The target was a DUF6965 domain-containing protein from Pedobacter, with the sequence: MSIEELEAYFTGINLPDQIELERGVMVMNVPLFLESHLNYVKINPDLRSAEVFIHRLNQLKDRLEELNA

The starting antibody Fv, with its heavy and light chains each numbered sequentially, was: VH: EVQLVESGGALVQPGRSLRLSCAASGFTFSGYDMHWVRQAPGKGLEWVSGIISSGSATGYADSVKGRFTISRDNAKNSLYLQVNSLRAEDTALYYCVKESYERVGGSLTPIPVGYWGQGTLVTVSS VL: DIVMTQFPLSLPVTPGEPASISCRSSQSLLNWSGKNLLDWYLQKPGQSPQLLIYLASNRASGVPDRFSGSGSGTDFTLKISRVEAEDVGVYYCMQSRRRFTFGQGTRLEIK

This is the structural model for those sequences.
Amino acid sequence: MSIEELEAYFTGINLPDQIELERGVMVMNVPLFLESHLNYVKINPDLRSAEVFIHRLNQLKDRLEELNA
Amino acid sequence: EVQLVESGGALVQPGRSLRLSCAASGFTFSGYDMHWVRQAPGKGLEWVSGIISSGSATGYADSVKGRFTISRDNAKNSLYLQVNSLRAEDTALYYCVKESYERVGGSLTPIPVGYWGQGTLVTVSS
Amino acid sequence: DIVMTQFPLSLPVTPGEPASISCRSSQSLLNWSGKNLLDWYLQKPGQSPQLLIYLASNRASGVPDRFSGSGSGTDFTLKISRVEAEDVGVYYCMQSRRRFTFGQGTRLEIK
């Protein structure tokens, strides 16, 4: 998903406090993780690290959908 | 050239603590997720812990949760593993491992275990 | 936890002959983007492990084309078309969909 689509997806969603992503990564503060990743991508849209952050945001979306399925 | 140099392994008694370090060079350390993987003598590979590039998210194997703490200092290009309450089953060669990235079908895809250090040996013996 | 099971655990081969190693996961390794989160590693005697195959079928840089990976979902295969003496060591599959889990390893030896 694009950054705009991801931001729209996360708006108004109830977020858990913690969540496990792929590769055993435990996010201990999901709201902070989400905000920091979205802000980073907006400030640095052309960096390779922004693509990595978009990948992590897609992982977060996938995990939330899996848990709510 | 990517280089990962682990240190801090030692022979210790059960219940003691060590701090393992990994000095990284040859890449932009702050841009990559890092992991610790261990191998007991004559045994297979076991993932221990991981940390994302910013340090804001971490993961642990169940066997080490609550006893081990992964951290990183991006200013010093260093990865750490604090290993507390050591047990005999923690005896292993501990590898520092770097994520890599490959573009697959136009998408940048992380490959979680692309480069390995040489390892640092932790021996827990009474 | 996703359990990874390798077959065989010991694989004696004659140089020049093909070899095949299987890896089965207890759950599908397909992720949200349709990729299989399954990698293959070789640990040569006295060395650190090295990446051979990533995402089930992609050869890592510098890996000879006699190595190939295939499979999807839960069943994966590493093939060596013609084994050379330098190929000896222990081969591991690893999943990264949920944490990281390695297979038990397959020891490839020249007989």

All structures and outcomes described here were predicted by computation, and none was measured in an experiment.

Heavy-chain G59A made predicted binding weaker. The mutation added a methyl group in CDR-H2, but the antibody could not be placed reliably on the target with either residue, so no contact explained the loss. The starting design remained the parent sequence, the best so far and the basis for the next mutation.

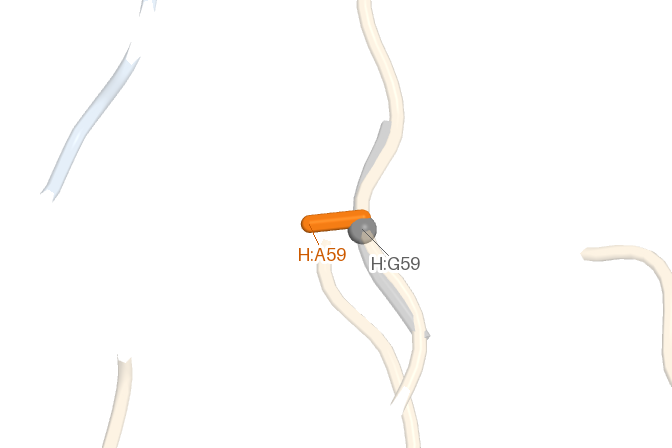
Heavy-chain G59A, with the old binder laid onto the new pose, the old side chain gray and the new one orange; target residues, blue in close-ups, are too distant to be drawn here. In every panel, a dashed line is a polar contact in that particular model; some don't hold up in repeat predictions, and the text doesn't count them.

With light-chain F100P, predicted binding improved greatly. Where there had been no dependable arrangement of the two proteins, the proline in CDR-L3 now rested against target R23. Proline is smaller than phenylalanine and restricts the backbone, so it may have shaped the loop to fit around this arginine. This design became the parent sequence.

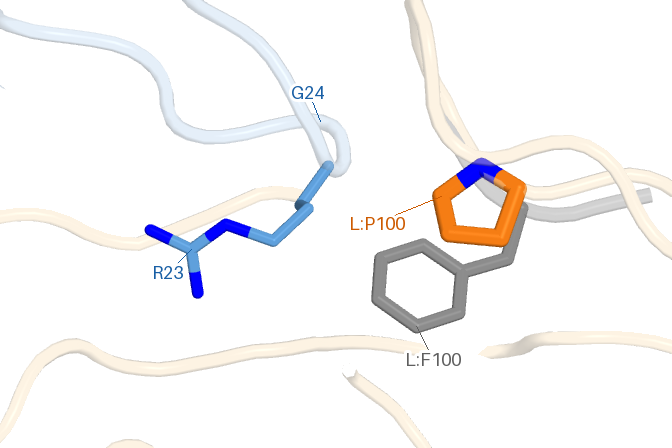
Light-chain F100P, with target R23 and G24.

Owing to heavy-chain D33E + light-chain W32Y, the modelled complex weakened. In CDR-H1, glutamate kept the salt bridges that aspartate had made with target R23 and R56. In CDR-L1, tyrosine lay against target H55, N58, Q59 and D62 as tryptophan had, but hydrogen-bonded to H55 instead of E22.

Elsewhere, heavy-chain S53 lost its hydrogen bond to target R56, and heavy-chain E99 lost its packing and salt bridge with target R23. The longer acid may have disturbed the arginines' other partners, although the effects of the two mutations could not be separated. Neither was kept.

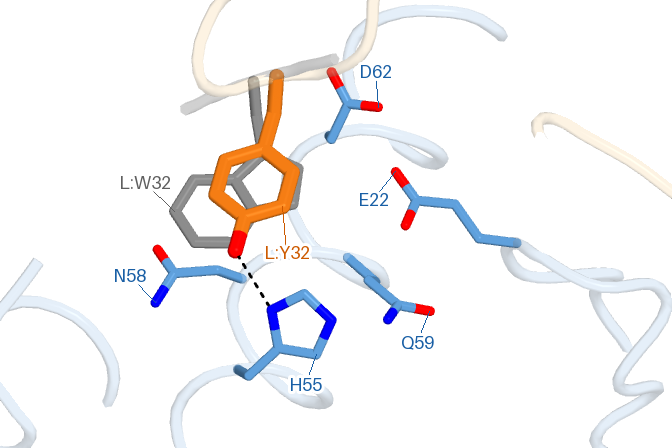
Light-chain W32Y, with target E22, H55, N58, Q59 and D62.

Per the model, binding after light-chain R99S moved neither clearly up nor down relative to the parent sequence. This CDR-L3 residue kept its backbone hydrogen bond to target E20, while trading the arginine's packing against target G24 for a side-chain hydrogen bond to E20. The exchange appeared roughly even, and the arginine was retained.

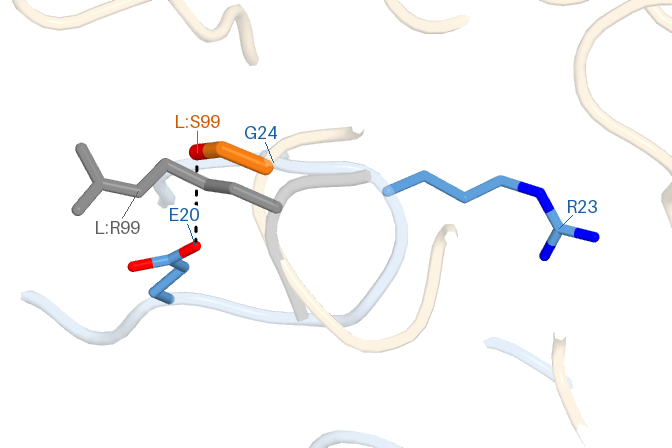
Light-chain R99S, with target E20, R23 and G24.

The next design carried light-chain W32S, and computed binding was essentially unaffected. Serine gave up the tryptophan's hydrogen bond to target E22 and its packing against H55, N58 and Q59, but still touched D62 and formed a hydrogen bond to it. That so small a residue could stand in suggested that the broad aromatic contact brought little net benefit. The parent sequence kept its tryptophan.

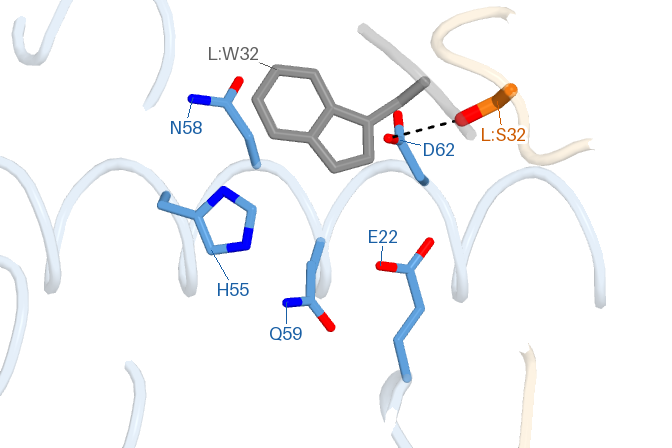
Light-chain W32S, with target E22, H55, N58, Q59 and D62.

Heavy-chain S54D + light-chain W32H made predicted binding stronger. In CDR-H2, the serine had had no lasting contact with the target, and the aspartate only grazed target H37 and F53. In CDR-L1, histidine kept only D62 among the tryptophan's target partners, but also packed against E66 and hydrogen-bonded to it. A compact ring able to donate a hydrogen bond plausibly suited this acidic stretch of helix.

In addition, the backbone of heavy-chain G31 gained a hydrogen bond to target R48, and heavy-chain A57 settled against target V27. Neither mutation could be credited alone, and both entered the parent sequence.

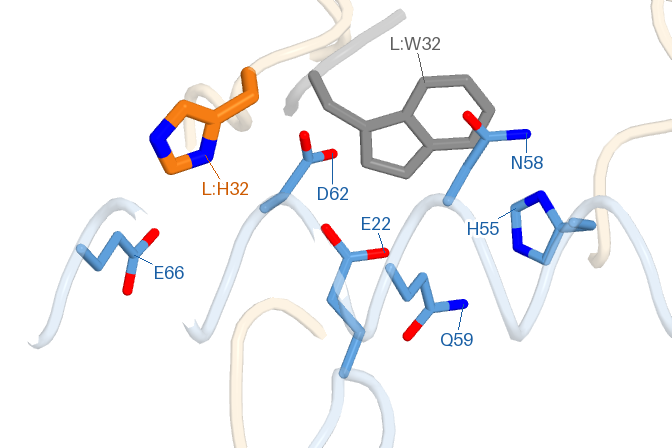
Light-chain W32H, with target E22, H55, N58, Q59, D62 and E66.

As for light-chain H32Y, predicted binding suffered. Tyrosine hydrogen-bonded to target H55 and spread over H55, N58, Q59 and D62, but lost the histidine's hold on E66. Since this mutation came alone, it suggested that engaging E66 was worth more than covering a wider surface. Histidine stayed.

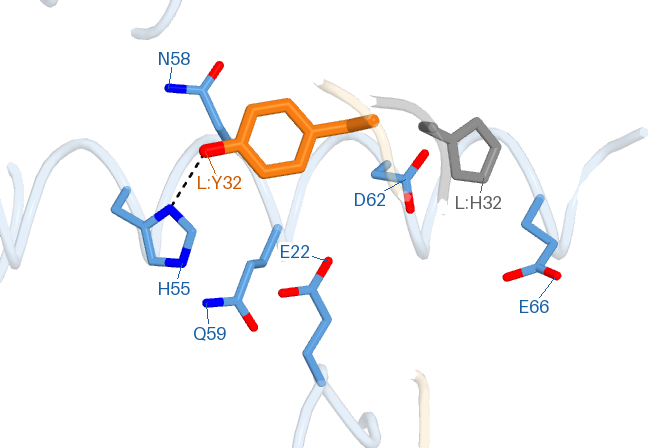
Light-chain H32Y, with target E22, H55, N58, Q59, D62 and E66.

Owing to heavy-chain R103M + light-chain R97Y, the complex was predicted to weaken. The CDR-H3 arginine had formed a salt bridge with target E51, whereas methionine found no stable partner. In CDR-L3, tyrosine replaced a salt bridge to target E66 with a hydrogen bond. Light-chain R98 gained packing against target E20, while heavy-chain G31 lost its backbone bond to target R48. Removing positive charges opposite the glutamates was a likely cause, though the share of each mutation was unknown. Both arginines were retained.

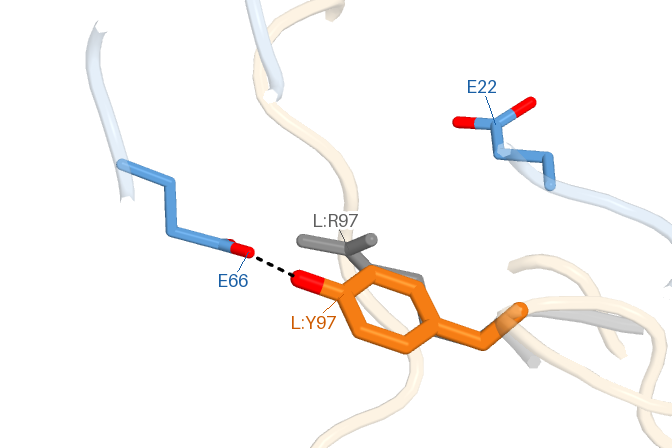
Light-chain R97Y, with target E22 and E66.

Per the model, binding after heavy-chain G31D + P112S stayed about level with that of the parent sequence. In CDR-H1, aspartate lost the glycine's backbone hydrogen bond to target R48 and made no persistent contact, and heavy-chain Y101 also ceased to pack against R48. In CDR-H3, serine brushed target R23, where proline had had no regular target partner. The lost contacts with R48 thus seemed dispensable, unless one mutation offset the other. Neither was carried forward.

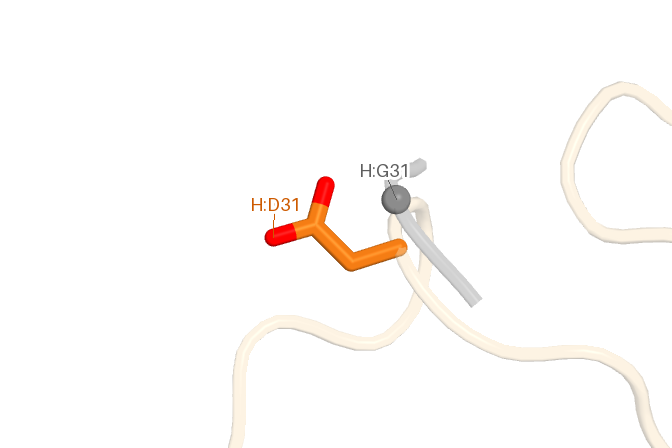
Heavy-chain G31D, with no target residue near enough to be drawn.

Heavy-chain I52L was examined next, and computed binding was greatly enhanced by it. Both isomers packed against target V25 and R56, so the residue's own contacts did not explain the gain. The differences lay around it in CDR-H2: heavy-chain D54 formed a salt bridge with target R56, heavy-chain S56 met target F33, and heavy-chain A57 added packing against target V25.

Leucine branches one carbon farther from the backbone than isoleucine. That shape may have let the loop seat more closely while preserving a nonpolar contact with the valine and the arginine's hydrocarbon stem. This design became the parent sequence.

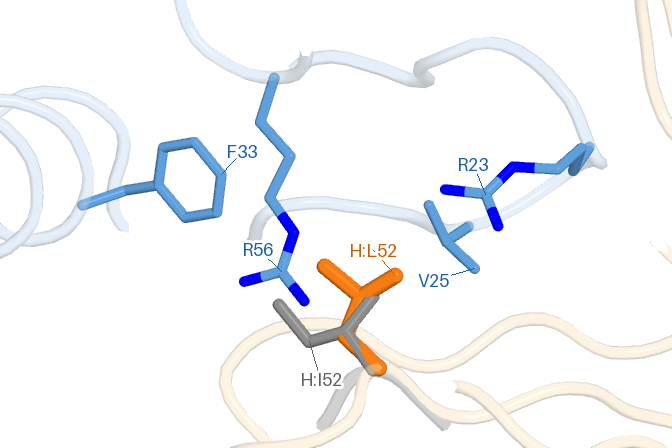
Heavy-chain I52L, with target R23, V25, F33 and R56.

Heavy-chain L52E made predicted binding much weaker. Glutamate still packed against target V25 and R56 and even added salt bridges to R23 and R56, so the contacts alone would have suggested a gain. Those arginines, however, already had acidic partners among heavy-chain D33, D54 and E99. Another carboxylate probably crowded like charges together and paid heavily for shedding water beside the valine. Leucine was retained.

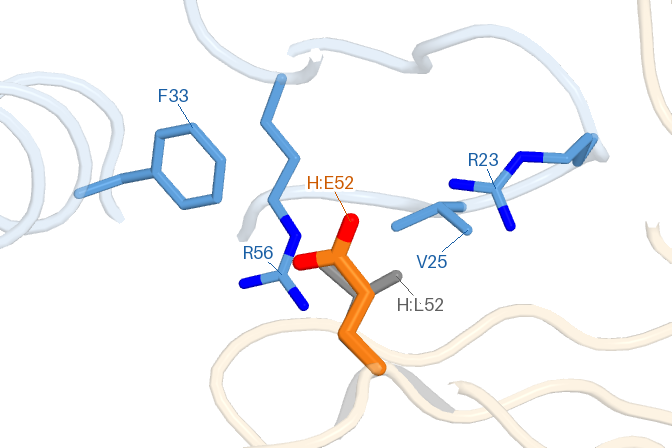
Heavy-chain L52E, with target R23, V25, F33 and R56.

In the case of heavy-chain E99K + P112L, modelled binding suffered severely. In CDR-H3, the glutamate had packed against target R23 and formed a salt bridge with it, whereas lysine set a positive charge beside that arginine. The leucine made only glancing contact with R23, in place of a proline with no sustained contact.

Heavy-chain D33 also lost its salt bridge to target R23, and heavy-chain L108 came away from target R48. Charge reversal was the more plausible cause of the decline, although it was not tested alone. The parent sequence was unchanged.

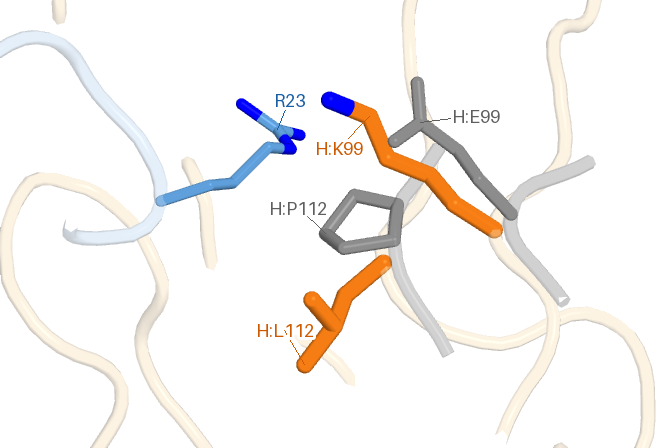
Heavy-chain E99K + P112L, with target R23.

Owing to heavy-chain L52S, the predicted complex weakened sharply. Serine lost the leucine's packing against target V25 and scarcely reached R56, while heavy-chain S56 parted from target F33. A new hydrogen bond from heavy-chain Y32 to target R48 did not make up the difference. Taken with isoleucine and glutamate, serine suggested that this site needed nonpolar bulk of a particular shape. Leucine again stayed.

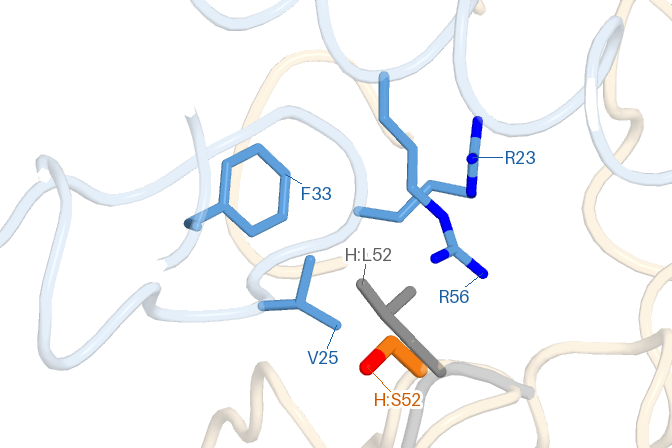
Heavy-chain L52S, with target R23, V25, F33 and R56.

Per the model, binding after light-chain R98K showed no clear movement from that of the parent sequence. The CDR-L3 arginine had made a backbone-to-backbone hydrogen bond with target G24 and a salt bridge with E66, and had packed against the like-charged R63. Lysine only skimmed target E20, R23 and G24, while the backbone of heavy-chain L108 gained a hydrogen bond to target E51. That bond and relief from repulsion may have balanced the losses. The mutation was not adopted.

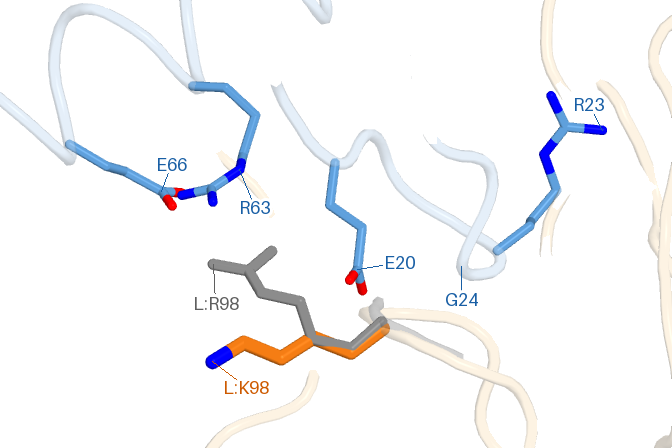
Light-chain R98K, with target E20, R23, G24, R63 and E66.

Heavy-chain Y32S + G50S was then examined, and expected binding was about the same. The CDR-H1 mutation removed a faint contact with target R48. In CDR-H2, glycine had lightly touched target V25, and serine touched both V25 and R23 just as lightly. Such marginal contacts were consistent with the neutral result, and neither mutation was kept.

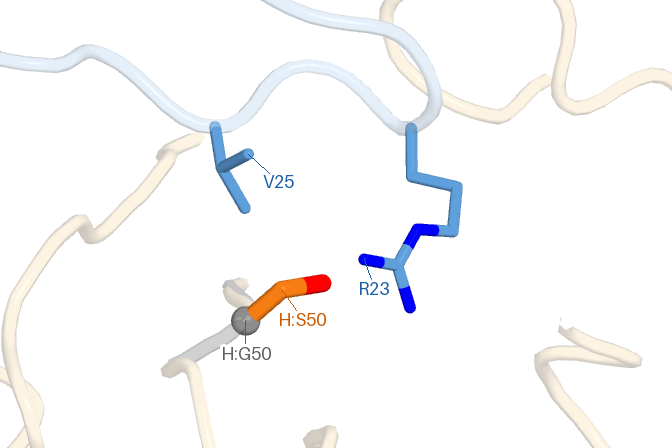
Heavy-chain G50S, with target R23 and V25.

The best design overall combined heavy-chain I52L + S54D with light-chain W32H + F100P. It had a confidently modelled interface and was predicted to bind far better than the starting antibody.

Its sequence was: VH: EVQLVESGGALVQPGRSLRLSCAASGFTFSGYDMHWVRQAPGKGLEWVSGILSDGSATGYADSVKGRFTISRDNAKNSLYLQVNSLRAEDTALYYCVKESYERVGGSLTPIPVGYWGQGTLVTVSS VL: DIVMTQFPLSLPVTPGEPASISCRSSQSLLNHSGKNLLDWYLQKPGQSPQLLIYLASNRASGVPDRFSGSGSGTDFTLKISRVEAEDVGVYYCMQSRRRPTFGQGTRLEIK

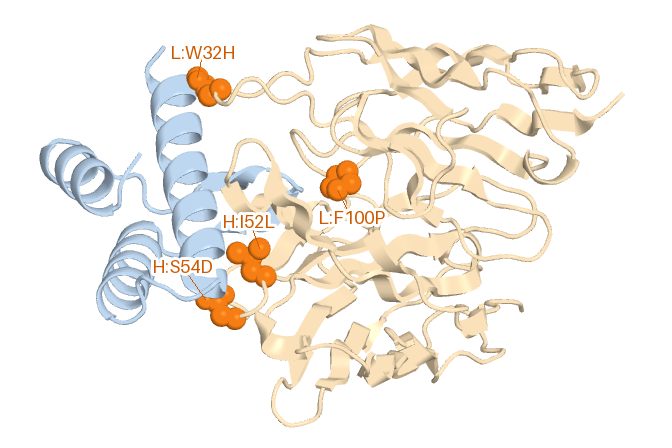
The whole final complex, with the target pale blue, the binder pale orange and the side chains that differ from the start as orange spheres.

The predictions favored a binder organized around target R23 and R56. Acidic side chains at heavy-chain positions 33, 54 and 99 paired with these arginines, supported by a hydrogen bond from heavy-chain S53. The largest gains came from nonpolar residues of suitable shape: proline at light-chain 100, against target R23, and leucine at heavy-chain 52, against target V25 and R56. Opposite the target's acidic residues, the favored design had arginine at heavy-chain 103 for E51, arginine at light-chain 97 for E66, and histidine at light-chain 32 for D62 and E66. Light-chain 98 and 99 and heavy-chain 31, 32 and 50 tolerated the substitutions tried, without benefit.

The predictions disfavored an acidic or small polar residue at heavy-chain 52, tyrosine at light-chain 32 and, in the starting antibody, alanine at heavy-chain 59. On the less direct evidence of paired mutations, they also argued against lengthening heavy-chain D33, placing a positive charge at heavy-chain 99, or removing heavy-chain R103 and light-chain R97 together. Complementary charges were favored around the target's arginines, provided that the contact beside target V25 remained nonpolar.